# Editing an antibody against a translation elongation factor-like protein

## The target and its site

The target is a translation elongation factor-like protein, and the chain used here may be just one domain of it.

Target sequence: MAGDITHYFPKVKAAVFKCRVPLAIGDAVWVKGRNTDFRQTVGSMQIDRRPIERAVKGQEIGLEVFKDVHEGDGIYLAKT

The site spans several strands and their neighboring loops, mixing nonpolar side chains with polar and charged ones. The binder is an antibody Fv, with a heavy chain (HC) and a light chain (LC). Residues are numbered sequentially along each chain, and binder positions always carry HC or LC.

Starting design: VH: EVKLLESGPGLVQPSQTLSLTCTVSGFSLTTHSVSWVRQPPGKGLEWIAAINFAGEKEYNSALKSRLSINRDTSKSQVFLKMNSLQTEDTAIYFCTRDEMPLNPEYWGPGTMVTVSS VL: DIQMTQSPPSLSASLGDKVTITCQASQDIEDLLAWYQQKPGKAPRQLIRYASTLALGTPSRFSGSGSGRDFSFSISNVASEDIASYYCLQFYDGLTFGAGTKLEIK

Computed backbone of the complex, before any changes:
């Protein structure tokens, strides 16, 4: 598990969570919750509105998602 | 290193269809969105179209009836077509890599398109 | 569609001046506004995003502020390399550039 979504900004489609594992641009992730089930590639990640290429455990980030998500949805690293 | 490079026909005649290609490197089309922006000589910037990292398309409402944006992710290429060209479509055409959600961060050098009989 | 009204269309400043450019949106766009610099014959360069966040490599004498409908961009201590056209961009719904402001140095 890479993190639990704590906030979602629907206009910019940014999902906020604290990373439980490192994440990098190009990683595959799976977003899953009660009404949420999709996969995407990690593209845009931000800390304090600034783009980053890698996140480490413990950092709170905004991840661009291509579908709407909800607070409490999980984010998981997909297998290579 | 992120790079974008536009290619196009240079000179086209009115009523023809413009076909532009943006070739990207240093990122994947599946991780970042790409826009097209044009600039008529001596004038300001006008956004034309975008295709996001998931392949969803968005068009400038004033131009949308004449526009088509597509991509080939395996070739790292984004394509723009514009039908029914007029002399007012004369401009430098840029492609851009956008940051979340769609705001141009990296720009190509642009390609000049002249619409003239 | 969202309209952006950028003022003024041109500015003339002396070296060391502070200059301010404004953009007004036709509706509330939150802070989803960016500022671009374009030097003659070059592609634009993003200076500021999210109204006030400096892009990487943007000198600190550039600043932005505002939210909702009214936005400002300032250059303190204007230098000769700041001769350029400046554009705001809303990215709240579609993308709309302001008409631009041409900055010249006296």

All structures and outcomes here come from computation, and none has been measured in a laboratory. Each mutant is built on, and compared with, the best design so far, which we call the incumbent.

## LC Y50V

It seems from the prediction that LC Y50V, placed in the starting design, is very unfavorable to binding. LC Tyr50, in CDR-L2, hydrogen-bonds to target Gln46 and rests against both Gln46 and Arg49. With valine, the complex cannot be modelled confidently. Valine is short and has no hydroxyl, so it probably loses both the reach and the hydrogen bond.

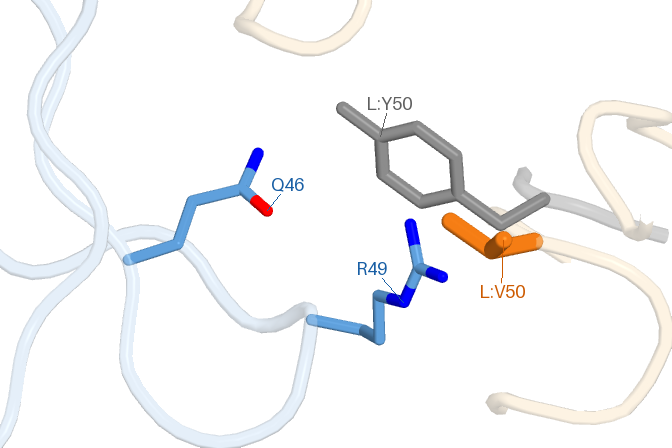
LC Y50V beside target Gln46 and Arg49, with the old side chain in gray, the new one in orange and target residues in blue. The close-ups each come from a single predicted structure, whose polar contacts are dashed; the description keeps to bonds found in a majority of the models.

## HC F53Y

The HC F53Y mutant is predicted to engage the target far less strongly than the incumbent does. HC Phe53, in CDR-H2, lies against target Gln40, Glu64, Val65 and Phe66. Tyrosine adds only a hydroxyl, yet no reliable arrangement of the complex emerges. Perhaps this spot suits a nonpolar ring and offers no room or partner for a polar tip.

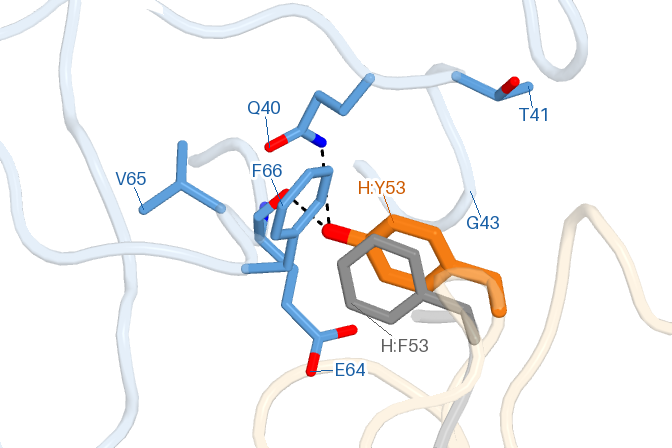
HC F53Y with target Gln40, Glu64, Val65 and Phe66.

## HC P101Y

The sequence containing HC P101Y is expected to bind with about unchanged tightness. HC Pro101, in CDR-H3, touches target Val12. Tyrosine keeps that contact and adds a backbone hydrogen bond to target Glu64, plausibly because it has the amide hydrogen that proline lacks.

Next door, HC Met100 gains a backbone hydrogen bond to target Ser44 and contact with Met45 and Leu63, while HC Glu99 loses its hydrogen bond to target Gln46. These gains and losses may cancel, and the edit is not kept.

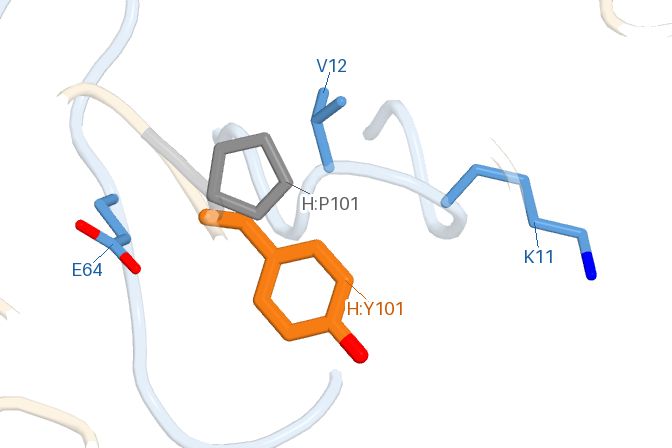
HC P101Y with target Lys11, Val12 and Glu64.

## HC T31S

Mutant HC T31S is predicted to be strongly affinity-lowering. HC Thr31, in CDR-H1, sits against target Ile25 and Gly43, whereas the serine mutant has no dependable placement. Serine keeps the hydroxyl but drops the methyl group, which suggests that this small nonpolar surface matters beside the isoleucine.

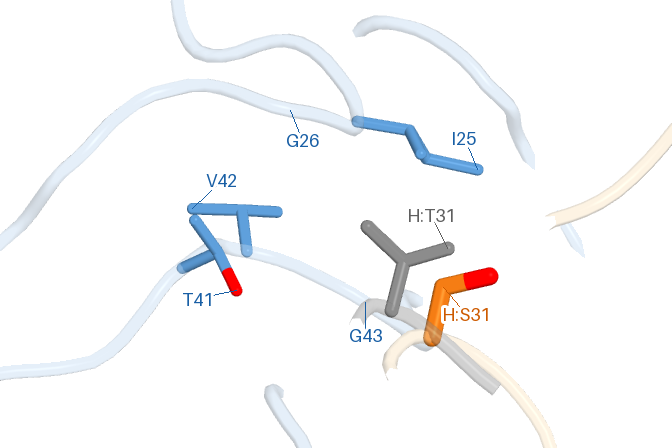
HC T31S with target Ile25, Gly43 and nearby residues.

## LC Y50G

The binder bearing LC Y50G underperforms the incumbent by a wide margin in the prediction. Glycine removes the ring that meets target Gln46 and Arg49, along with the hydroxyl, and the docking becomes uncertain. As with valine, the likely cause is the loss of what tyrosine supplies. Glycine may also loosen the loop.

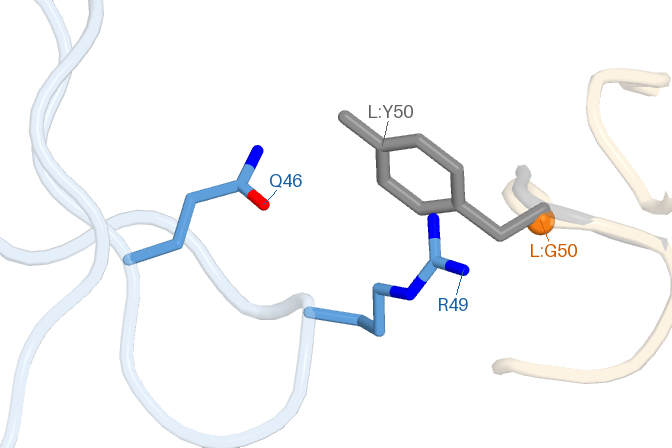
LC Y50G, laid onto the earlier design's pose, with target Gln46 and Arg49.

## LC E30Y

With LC E30Y, the modelled binder performs far below the incumbent. LC Glu30, in CDR-L1, only grazes target Lys11, yet tyrosine leaves the complex without a trustworthy structure. So faint a contact does not explain the result. One possibility is that the negative charge helps near the lysine even without close contact.

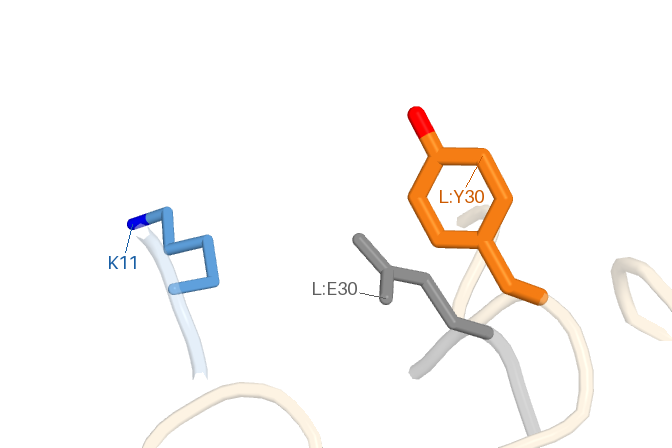
LC E30Y with target Lys11.

## HC M100F

HC M100F appears, by computation, to be very unfavorable to binding. HC Met100, in CDR-H3, fits against target Ala14, Ser44, Gln46 and Glu64. The phenylalanine mutant cannot be placed with confidence. Both side chains are hydrophobic, but methionine is slim and flexible, and may follow a surface that a rigid ring cannot.

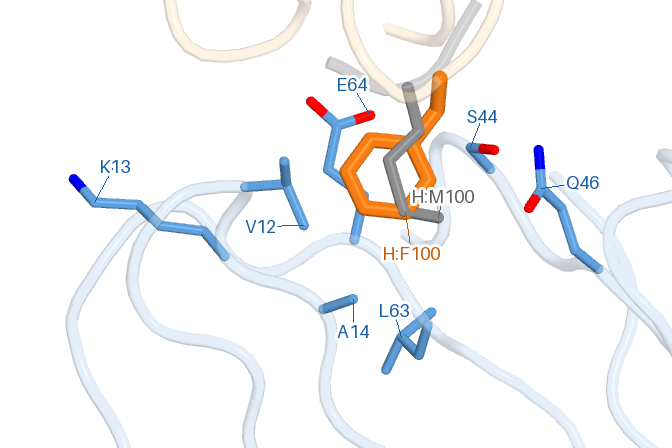
HC M100F with target Ala14, Ser44, Gln46, Glu64 and their neighbors.

## LC L54W

The LC L54W mutant is expected to engage the target about as strongly as the incumbent does. LC Leu54, in CDR-L2, hydrogen-bonds to target Arg50 through its backbone, and tryptophan does the same. Elsewhere, HC Met100 picks up contact with target Val12. A bond made by the main chain need not depend on the side chain, which probably explains the tolerance. The incumbent stays.

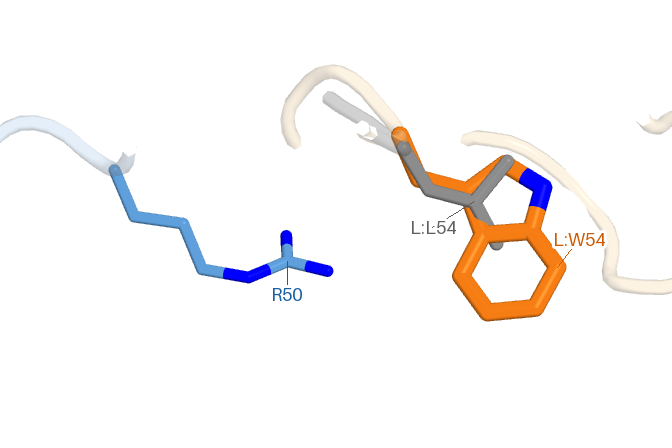
LC L54W with target Arg50.

## HC P101R

The sequence containing HC P101R is predicted to bind much more tightly. Where proline touches only target Val12, arginine also lies along Lys13 and hydrogen-bonds to the backbone of Lys11. HC Met100 and HC Glu99 gain and lose the same contacts as in the HC P101Y mutant.

Because those shared shifts bring no net benefit with tyrosine, the advantage probably comes from arginine itself. Its long stem can lie against a lysine, and its tip can donate a hydrogen bond to a backbone carbonyl. This mutant becomes the incumbent.

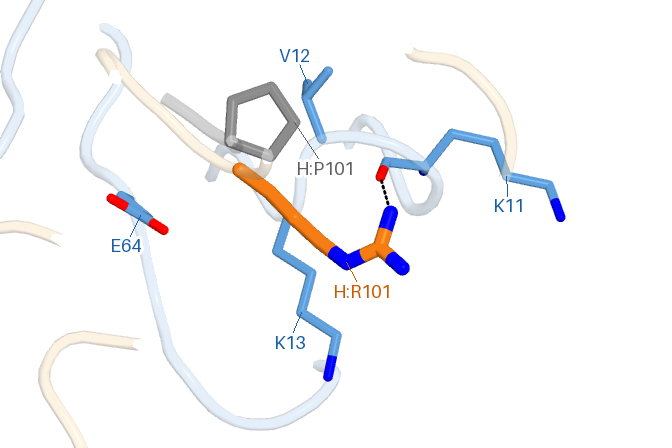
HC P101R with target Lys11, Val12, Lys13 and Glu64.

## HC F53D

Mutant HC F53D is computed to be sharply affinity-lowering, and no convincing complex is found. Aspartate gives up the ring that lies against target Gln40, Glu64, Val65 and Phe66, and it would bring a negative charge near Glu64. Together with the tyrosine result, this suggests that the position needs a nonpolar side chain of the right size.

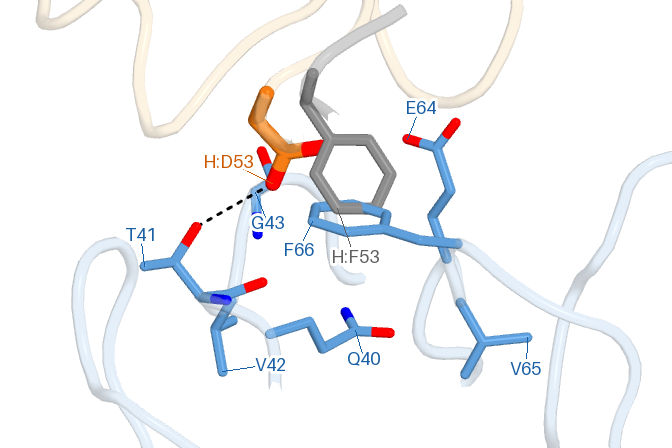
HC F53D with target Gln40, Glu64, Val65, Phe66 and nearby residues.

## LC T53I

The binder bearing LC T53I is predicted to perform like the incumbent. LC Thr53, in CDR-L2, leans on target Arg49 and Arg50, and so does isoleucine. Both side chains branch at the beta carbon, and the threonine hydroxyl makes no hydrogen bond to the target, so little seems to be at stake. The edit is set aside.

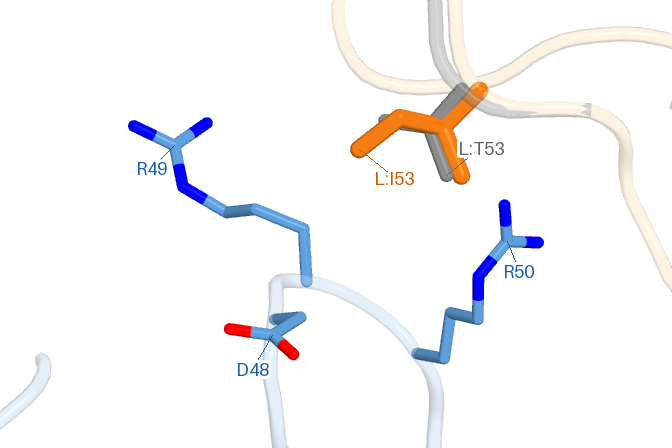
LC T53I with target Asp48, Arg49 and Arg50.

## HC N52M

With HC N52M, the modelled binder outperforms the incumbent. Neither asparagine nor methionine at this CDR-H2 position makes lasting contact with the target. Elsewhere, HC Met100 loses touch with target Met45 and Leu63, and HC Arg101 loses its hydrogen bond to target Lys11, so that bond is unlikely to be arginine's whole advantage.

The contacts do not account for the gain, although an indirect effect on the loop carrying HC Phe53 is conceivable. The new incumbent carries HC N52M + P101R.

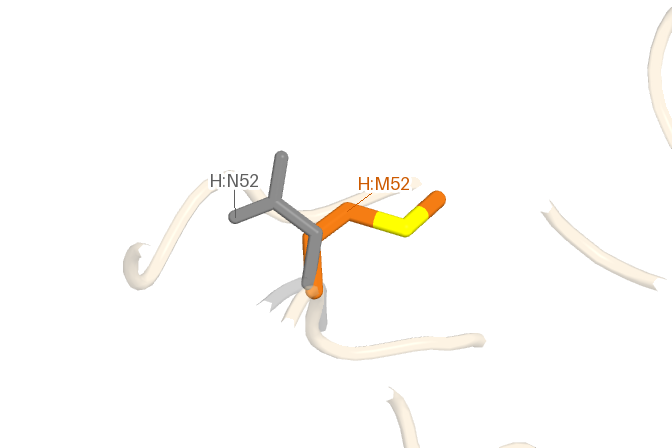
HC N52M, with no target residue close enough to be drawn.

## LC T53I on the HC N52M + P101R background

It seems that LC T53I, placed in this incumbent, is again inconsequential for predicted binding. Here threonine touches only target Arg50, and isoleucine restores contact with Arg49. That extra contact brings no clear benefit, so threonine stays.

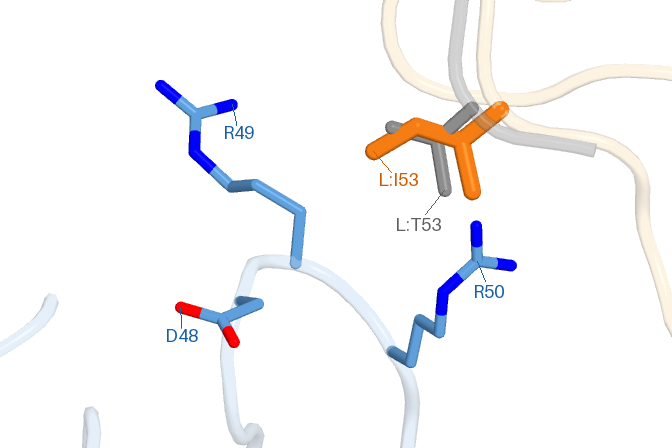
LC T53I on this background, with target Asp48, Arg49 and Arg50.

## HC M100Y

The HC M100Y mutant is predicted to engage the target far less strongly than the incumbent does. Tyrosine retains methionine's contacts with target Ala14, Ser44, Gln46 and Glu64, including the backbone hydrogen bond to Ser44. It also reaches Val12 and Gly62, hydrogen-bonding to the backbone of the latter.

The contacts alone would suggest an improvement. Since phenylalanine also fares badly, a reasonable inference is that a bulky ring fits here only at the cost of strain.

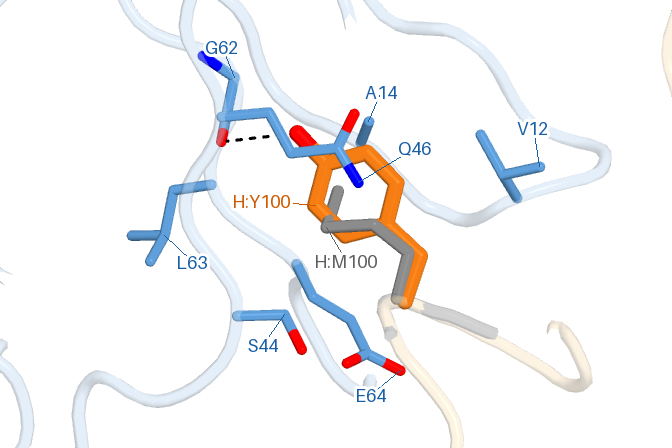
HC M100Y with target Val12, Ala14, Ser44, Gln46, Gly62 and Glu64.

## LC Y92Q

The sequence containing LC Y92Q is expected to bind about as tightly as the incumbent. Tyrosine and glutamine at this CDR-L3 position both rest against target Lys11, so the ring appears dispensable. HC Glu99 gains a hydrogen bond to target Ser44, and HC Met100 gains contact with target Val12 and Met45, with no clear payoff. The edit is not carried forward.

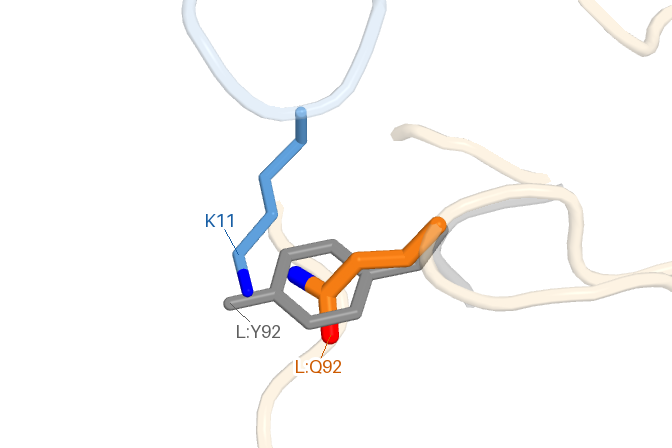
LC Y92Q with target Lys11.

## LC Y50R

Mutant LC Y50R is predicted to be strongly affinity-lowering. Arginine still touches target Arg49, but it loses tyrosine's hydrogen bond and packing with Gln46 and brings positive charges close together. Repulsion may add to the damage. However, uncharged valine and glycine also fare badly, so the common cause is probably the missing tyrosine interactions.

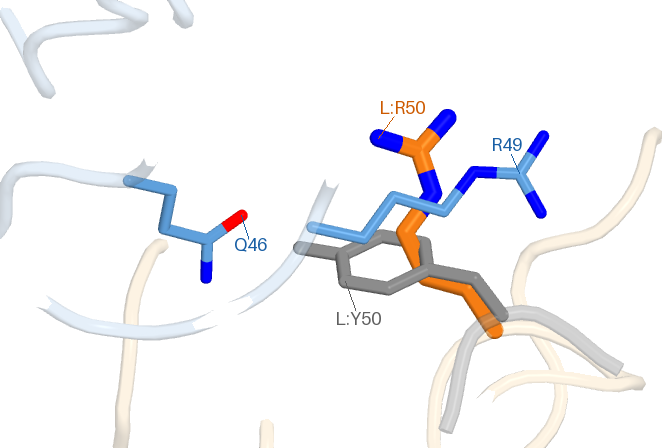
LC Y50R with target Gln46 and Arg49.

## HC D98N

The binder bearing HC D98N outperforms the incumbent in the prediction. Aspartate and asparagine at this CDR-H3 position both merely brush target Ser44, and the contact changes fall on their neighbors. HC Glu99 gains a hydrogen bond to Ser44, while HC Met100 regains target Met45 and Leu63 and loses Ala14.

Removing a negative charge while keeping the shape may let the loop settle better. This is uncertain, since some of the same shifts accompany LC Y92Q without benefit. The edit is kept.

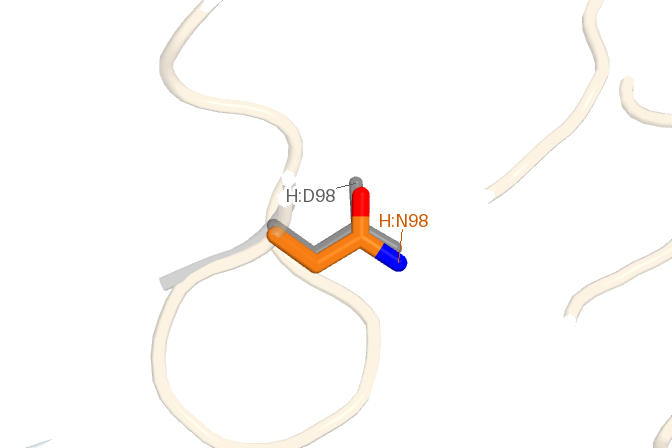
HC D98N, with no target residue close enough to be drawn.

## The final design

The best design overall is HC N52M + D98N + P101R, with the LC unchanged. It is predicted to bind far better than the starting design, and its interface is modelled with confidence. In it, HC Arg101 again hydrogen-bonds to the backbone of target Lys11, and also makes a backbone hydrogen bond to target Glu64.

Final design: VH: EVKLLESGPGLVQPSQTLSLTCTVSGFSLTTHSVSWVRQPPGKGLEWIAAIMFAGEKEYNSALKSRLSINRDTSKSQVFLKMNSLQTEDTAIYFCTRNEMRLNPEYWGPGTMVTVSS VL: DIQMTQSPPSLSASLGDKVTITCQASQDIEDLLAWYQQKPGKAPRQLIRYASTLALGTPSRFSGSGSGRDFSFSISNVASEDIASYYCLQFYDGLTFGAGTKLEIK

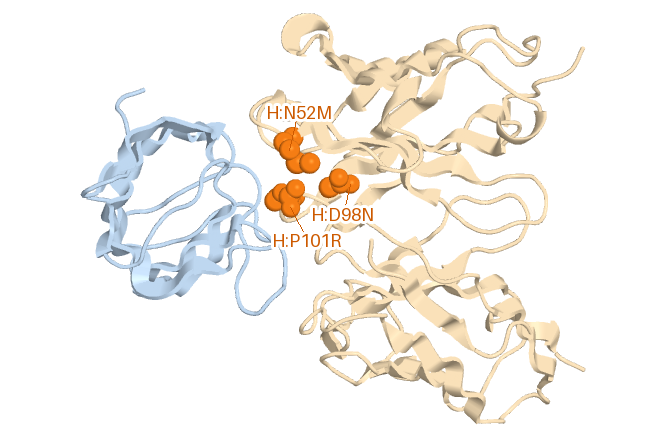
The whole final complex, with the target in pale blue, the binder in pale orange and the side chains that differ from the start as orange spheres.

## What this target wants from a binder

The predictions favor keeping the side chains that appear to carry the interface. These are HC Thr31, with its methyl group, by target Ile25; the nonpolar ring of HC Phe53 by target Val65 and Phe66; flexible HC Met100 by target Ser44 and Gln46; and LC Tyr50, with its ring and hydroxyl, by target Gln46 and Arg49. LC Asp31 also forms a salt bridge with target Arg49, though no mutant tests it.

They favor a long hydrogen-bond donor, arginine, at HC 101, reaching along target Lys11 to Lys13. Just outside the direct contacts, they prefer methionine at HC 52 and neutral asparagine at HC 98, for reasons that remain unclear. LC 53, LC 54 and LC 92 tolerate the replacements tried.

The predictions disfavor aromatic rings at HC 100, polar or acidic groups at HC 53, serine at HC 31, small or positively charged residues at LC 50, and tyrosine in place of LC Glu30. Here, a side chain's fit seems to matter more than how much of the target it touches.